Side-chain requirements of a minibinder against 4-carboxymuconolactone decarboxylase

The starting design is a helical minibinder of 75 residues, set against 4-carboxymuconolactone decarboxylase from Alphaproteobacteria. Its first and third helices cradle one target helix, while its C-terminal loop reaches across to neighbouring helices. All structures and binding changes described here are computational predictions, not experimental observations.

Target sequence: MDDKDRYDAGMKVRRGVLGDAHVDRSLTKISDFNGDFQNFITRYAWGEVWTDTTLDRKTRSCMVLSTMIALNRIDEFKLHVKAAFNNGLTKDDIRAVIKQAAVYCGVPAGNSATHWAEEVFAQMEKDGHKF

Starting design: NITERDLYALAARTNAAIDRADAEGARRIFRDFSRRLERLREETGLGDLPDRLLAIAEEEARAVERGERLDGYAI

In the binder's first helix, Tyr8, Ala11, Ala12 and Asn15 face the target's Asp24, Leu27 and Thr28. In the third, Ile56 rests against the same target helix, and Arg52, Glu59 and Glu60 form salt bridges with target Asp24, Arg25 and Lys29, respectively. The loop makes backbone hydrogen bonds to target His22, Ser26 and His80. Each design below is compared with its parent, the best design up to that point, and mutations always refer to the binder.

1. Tyr8Phe is predicted to be very helpful. Tyr8, in the first helix, hydrogen-bonds to target Asp24 and leans on Leu27. Phenylalanine gives up that bond but lies against target Asp24, Leu27 and Thr28 together. The ring probably settles better without a hydroxyl that must shed water and find a partner. This design becomes the parent.

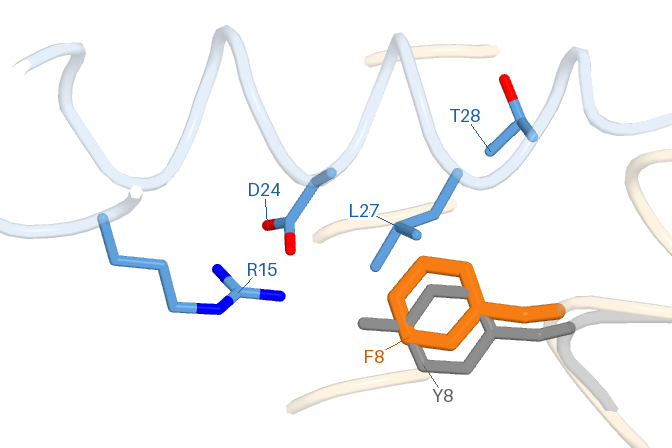
Tyr8Phe beside target Asp24, Leu27 and Thr28, with the old side chain in gray, the new one in orange and target residues in blue. Dashes in these pictures mark polar contacts in a single prediction; the text goes by what most predictions agree on, which may be fewer bonds.

2. Leu70Gln+Ala74Tyr, both in the loop, is predicted to be harmful. Leu70 lies against target Arg25 and makes a backbone hydrogen bond to Lys29, whereas glutamine only grazes them. Tyr74 trades alanine's backbone bond to target His22 for one to Ser26 and leaves Asp75, Glu76 and Leu79. Either the polar substitution or the bulky ring could be unseating the loop, and neither is kept.

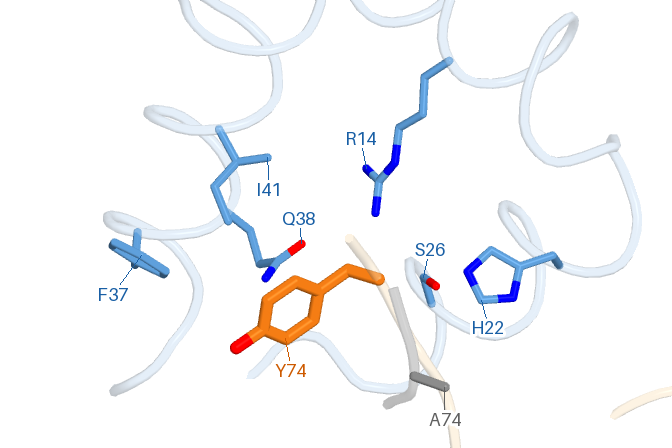
Ala74Tyr near target His22, Ser26, Gln38 and Ile41, with the old binder laid onto the new pose.

3. Ala74Leu is predicted to be harmless, with no clear gain. Leucine preserves the backbone bond to target His22 and the contact with Asp75 and Glu76, but not that with Leu79. Binder Tyr73 leaves target Lys29, while binder Asp71 moves away from the like-charged target Asp75. These shifts may cancel out, and the parent stands.

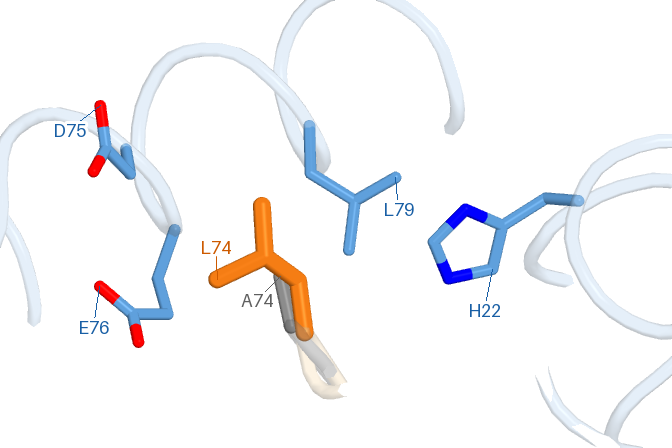
Ala74Leu with target His22, Asp75, Glu76 and Leu79.

4. For Ala57Leu+Ala74Leu, the predicted effect is helpful. Ala57, in the third helix, has no steady contact, and leucine just reaches target Thr28. Leu74 sits as in design 3, and binder Leu70 loses its packing against target Arg25. Because Ala74Leu alone is neutral, the gain probably comes from Leu57 or from the pairing, although so light a touch hardly explains it. Both mutations are carried forward.

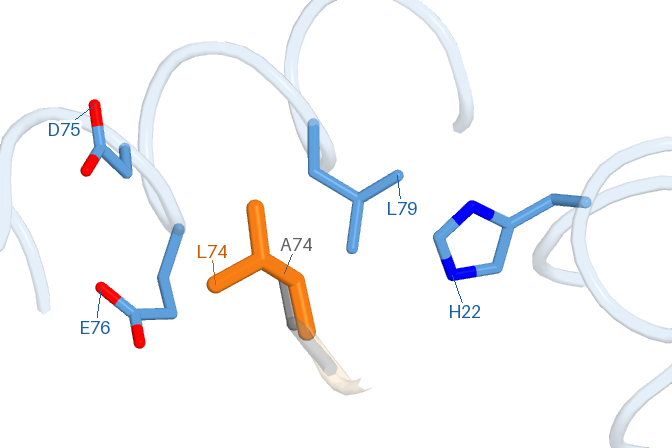
Ala74Leu in the double mutant, beside target His22, Asp75, Glu76 and Leu79.

5. Leu70Asn+Gly72Leu is expected to be harmful. Asn70 retains the backbone bond to target Lys29. Leu72 meets that lysine but forfeits glycine's backbone bond to target Ser26, and binder Glu59 loses its salt bridge to target Arg25. Glycine may allow a loop shape that leucine disfavors, though Asn70 could share the blame. The parent is retained.

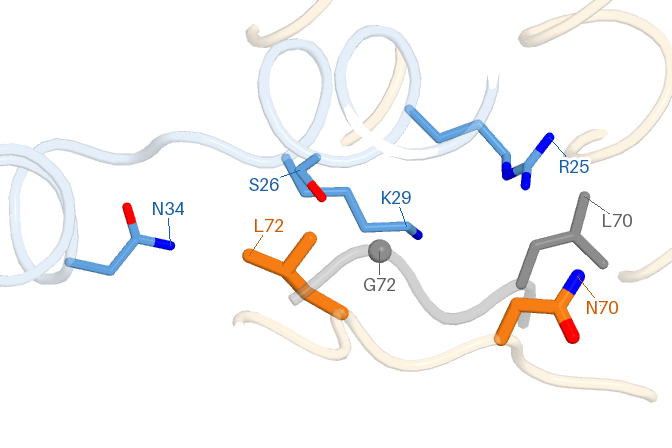
Leu70Asn+Gly72Leu near target Arg25, Ser26, Lys29 and Asn34.

6. Glu59Val+Asp71Glu is predicted to be very harmful. In the parent, Glu59 pairs with target Arg25, and Asp71 only brushes Arg25 and Lys29. The variant cannot be placed reliably on the target, so its contacts are unknown. Valine removes a complementary charge and suits helices poorly, making it a likelier cause than the longer acid in the loop. Both are discarded.

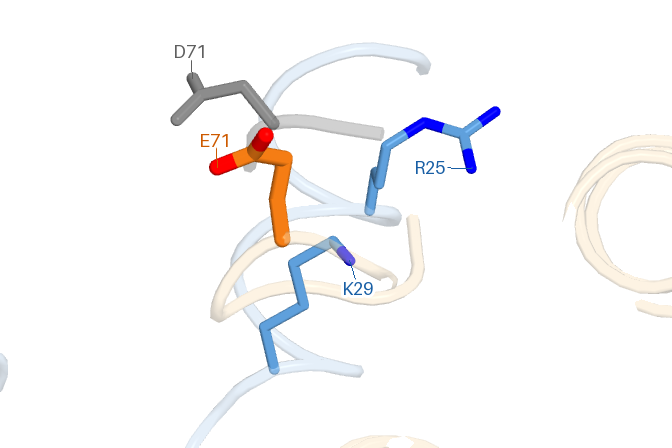
Asp71Glu near target Arg25 and Lys29, with the variant laid onto the parent's pose.

7. Ile56Val+Leu57Phe, in the third helix, is predicted to be helpful. The smaller Val56 keeps contact with target Arg25 but releases Asp24, while Phe57 rests on target Thr28, which leucine scarcely reaches. Binder Leu70 regains target Arg25 and Asp71 makes a backbone bond to it. Binder Glu60, however, loses a salt bridge to that arginine, and Arg69 approaches the like-charged target Lys29. A better fit around the target helix may outweigh these costs, but neither mutation can be credited alone. The pair enters the parent.

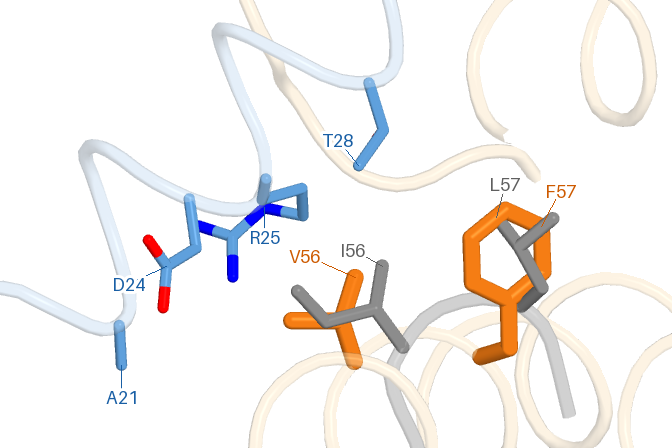
Ile56Val+Leu57Phe against target Ala21, Asp24, Arg25 and Thr28.

8. The prediction for Leu70Phe is harmful. The ring lies against target Arg25 and Lys29, but the backbone bond to Lys29 disappears, as do the salt bridges from binder Glu59 and Glu60 to these two residues. A new bridge from binder Asp71 to target Arg25 evidently does not compensate. The ring seems to disturb the charge pairing that leucine accommodates, so Leu70 stays.

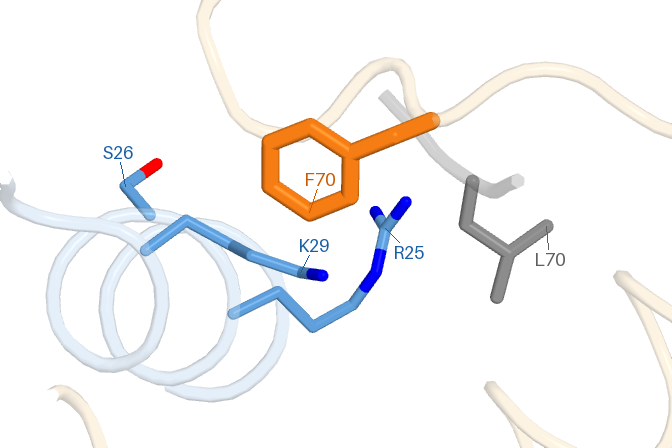
Leu70Phe beside target Arg25, Ser26 and Lys29.

9. Ala11Lys+Asn15Val is predicted to be severely harmful. Both first-helix positions face target Thr28 in the parent, Ala11 fitting against it and Asn15 hydrogen-bonding to it, including its backbone. No dependable binding arrangement emerges for the variant. Lysine may be too long for the space, and valine has no side-chain group for hydrogen bonding. The parent is unchanged.

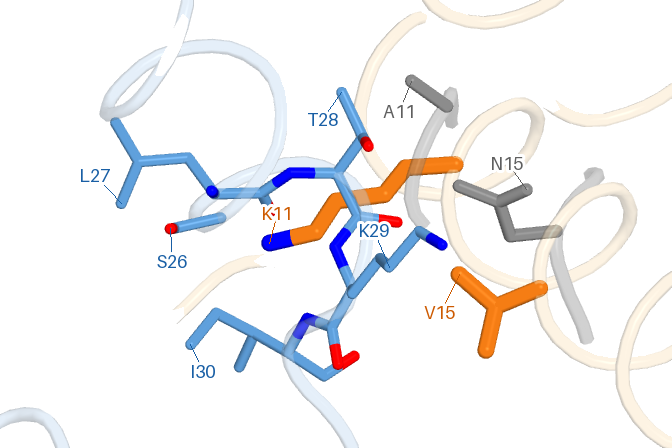
Ala11Lys+Asn15Val near target Leu27, Thr28 and Lys29, with the variant laid onto the parent's pose.

10. A very harmful effect is predicted for Phe57Ile+Arg69Lys. Ile57 fails to hold the ring's contact with target Thr28, and Lys69, in the loop, no longer sits near target Lys29. Binder Phe8 also leaves Thr28, and Asp71 loses its backbone bond to target Arg25, although Glu60 gains a salt bridge there. Since separating like charges should cost little, looser packing around Thr28 is the more plausible cause. Neither mutation is adopted.

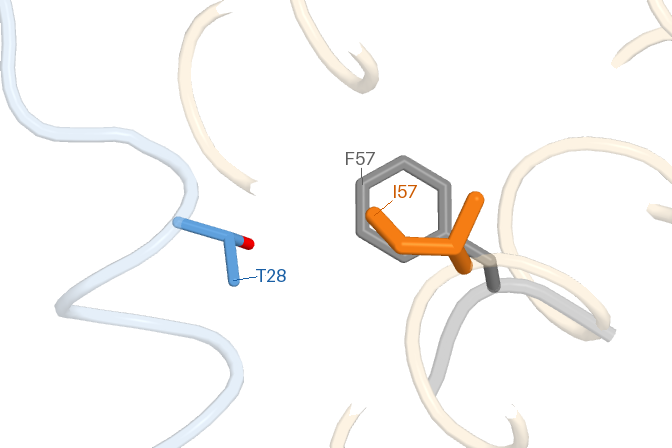
Phe57Ile beside target Thr28.

11. Tyr73Leu is predicted to be harmless, leaving binding about the same. This loop tyrosine only skims target Ser26 and Gln38, whereas leucine settles against Lys29 and Gln38. In exchange, binder Asp71 loses its backbone bond to target Arg25 and nears target Asp75. The added packing appears to be offset, and Tyr73 is kept.

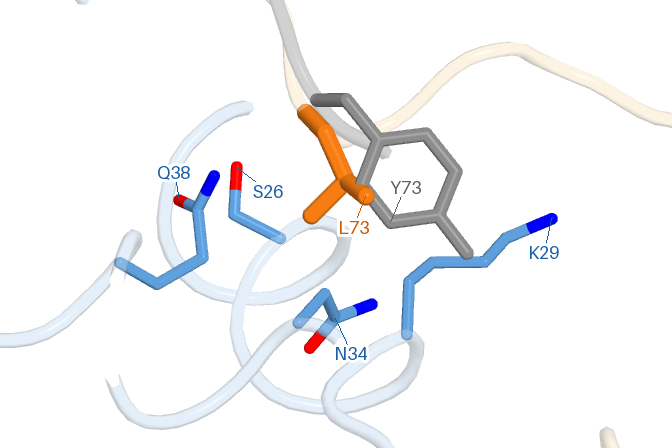
Tyr73Leu among target Ser26, Lys29, Asn34 and Gln38.

12. Phe8Leu+Ala11Ser is computed to be harmful. Where phenylalanine spans target Asp24, Leu27 and Thr28, leucine makes only faint contact with Leu27. Ser11 still meets target Thr28, and binder Arg52 and Val56 gain packing against target Asp24. Loss of the broad ring is the clearest explanation, though serine may contribute. The parent stands.

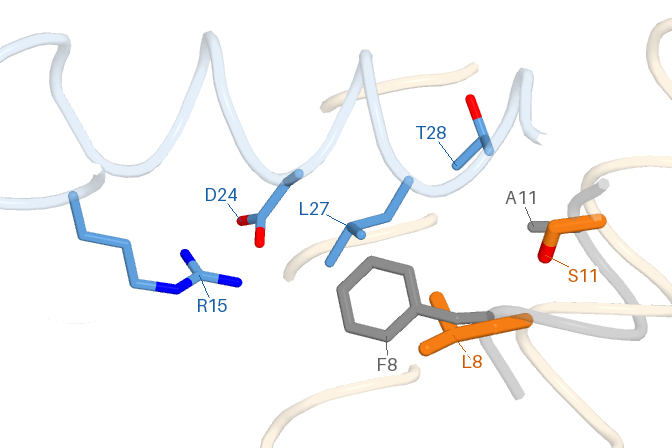
Phe8Leu+Ala11Ser facing target Asp24, Leu27 and Thr28.

13. Asp71Trp+Leu74Trp is likewise predicted to be harmful. Trp71 loses the backbone bond to target Arg25 and hardly engages it. Trp74 gives up the bond to target His22 and the contact with Asp75 and Glu76, merely brushing Arg14 and His22. As in design 2, a large aromatic at position 74 accompanies loss of the His22 bond, suggesting that it does not fit. Both are dropped.

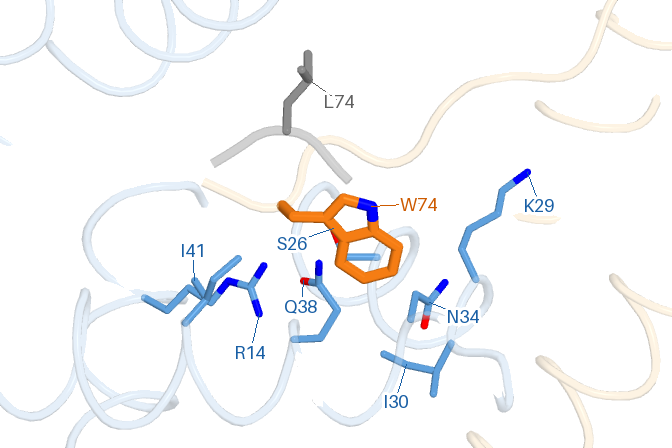
Leu74Trp with target Arg14, Ser26, Lys29, Gln38 and Ile41.

14. With Arg69Thr+Ile75Trp, the predicted result is harmful. Threonine removes the positive charge near target Lys29 and makes no lasting contact. The terminal tryptophan still meets target Ile41 but lacks isoleucine's backbone bond to His80. Binder Phe8 also leaves target Thr28, and Asp71 nears target Asp75. These losses may outweigh any relief of repulsion, and the parent is retained.

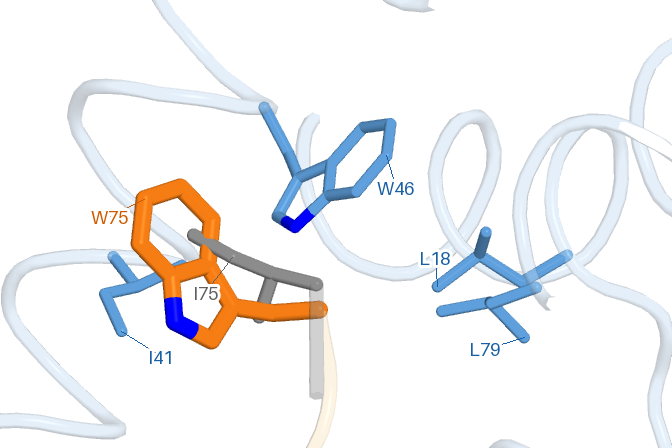
Ile75Trp among target Leu18, Ile41, Trp46 and Leu79.

15. Phe30Tyr+Leu74Ala is predicted to be harmful. Binder position 30, in the second helix, has no steady target contact as either residue. Ala74 keeps leucine's contacts and recovers target Leu79, while binder Asp71 again approaches target Asp75. The contacts do not settle the cause, which could be this repulsion or the new hydroxyl's effect on the binder's fold. Neither change is kept.

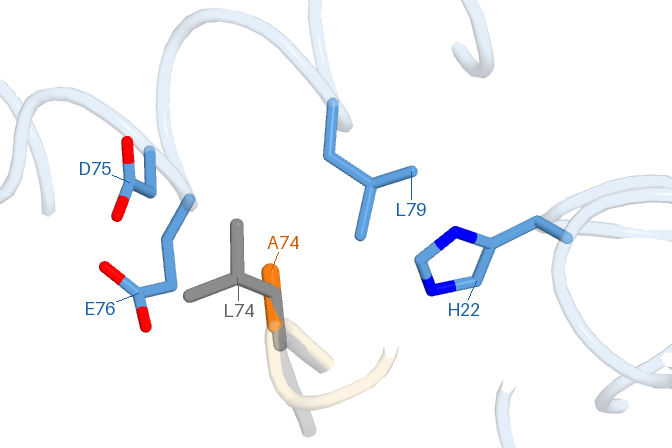
Leu74Ala with target His22, Asp75, Glu76 and Leu79.

16. Ala11Leu+Tyr73Glu is expected to be very harmful. The parent's Ala11 sits against target Thr28 and its Tyr73 lightly touches Ser26 and Gln38, but the variant has no trustworthy placement. Position 73 tolerates leucine in design 11, so crowding at position 11 is a plausible cause, although the added negative charge cannot be excluded. The parent stays.

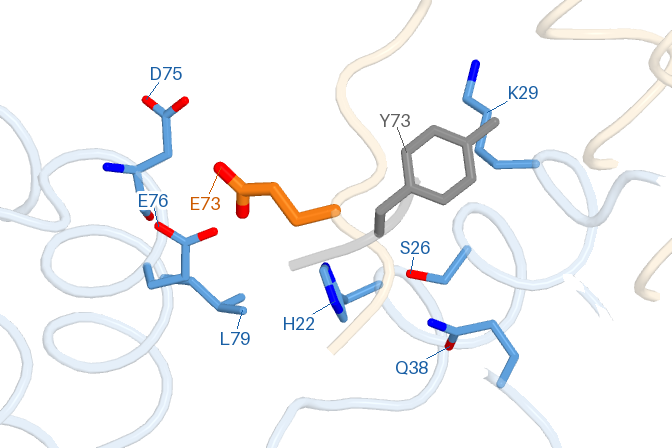
Tyr73Glu with target His22, Ser26, Lys29, Gln38, Asp75 and Glu76.

17. Phe8Leu+Gly72Pro is predicted to be strongly harmful. It removes the ring covering target Asp24, Leu27 and Thr28, along with the glycine whose backbone bonds to Ser26, and the modelled complex becomes unreliable. Phe8Leu also appears in the milder loss of design 12, so proline, which stiffens the loop and lacks an amide hydrogen, probably adds damage. Both are rejected.

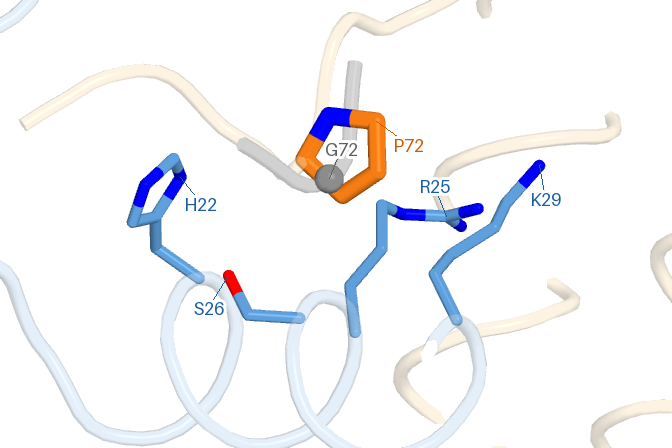
Gly72Pro near target His22, Arg25, Ser26 and Lys29.

18. For Asn15Arg+Arg52Asn, the prediction is very harmful. In the parent, Asn15 hydrogen-bonds to target Thr28, and Arg52 bridges to target Asp24 despite lying near the target's Arg15. The variant finds no convincing position on the target. Losing either polar anchor could explain this, as could a new positive charge near target Lys29. Neither mutation is carried forward.

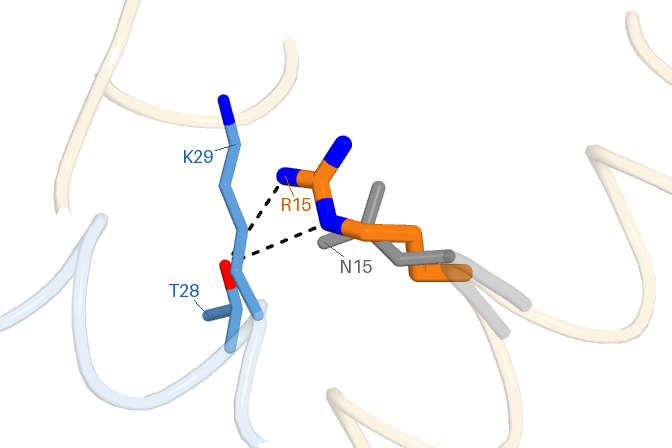
Asn15Arg beside target Thr28 and Lys29.

The best design overall is design 7, which differs from the start by Tyr8Phe+Ile56Val+Ala57Phe+Ala74Leu. It is predicted to bind far better than the starting design, and its interface is modelled with confidence.

Final design: NITERDLFALAARTNAAIDRADAEGARRIFRDFSRRLERLREETGLGDLPDRLLAVFEEEARAVERGERLDGYLI

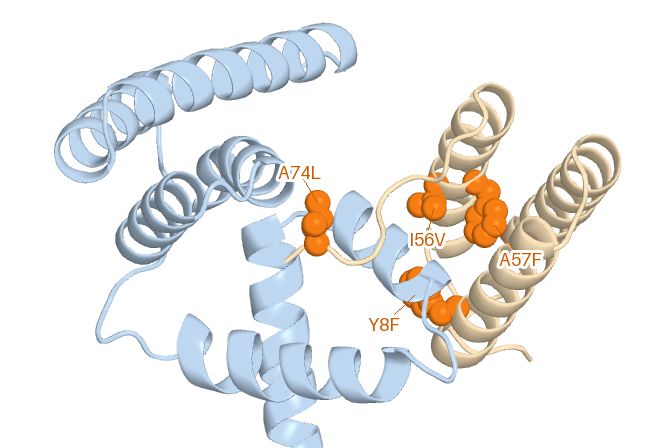
The final complex, with the target in pale blue, the binder in pale orange and side chains that differ from the start as orange spheres.

The predictions favor a binder that closely encloses the target helix from Asp24 to Lys29. Phenylalanine at binder position 8, covering target Asp24, Leu27 and Thr28, has the most direct support. The evidence around it comes from paired mutations, and points to phenylalanine at 57 beside valine at 56, a small residue at 11 and a hydrogen-bonding asparagine at 15. Complementary charges flank this packing, with binder Arg52, Glu59 and Glu60 opposite target Asp24, Arg25 and Lys29.

In the loop, the predictions favor side chains that preserve the backbone bonds to target Lys29, Ser26, His22 and His80: leucine at binder position 70, glycine at 72, leucine or perhaps alanine at 74, and isoleucine at 75. Position 73 accepts tyrosine or leucine. They argue against large aromatics at 70, 71, 74 and 75, proline at 72, long side chains at 11, replacing the rings at 8 and 57 with aliphatic residues, and giving up the salt bridges to the target helix.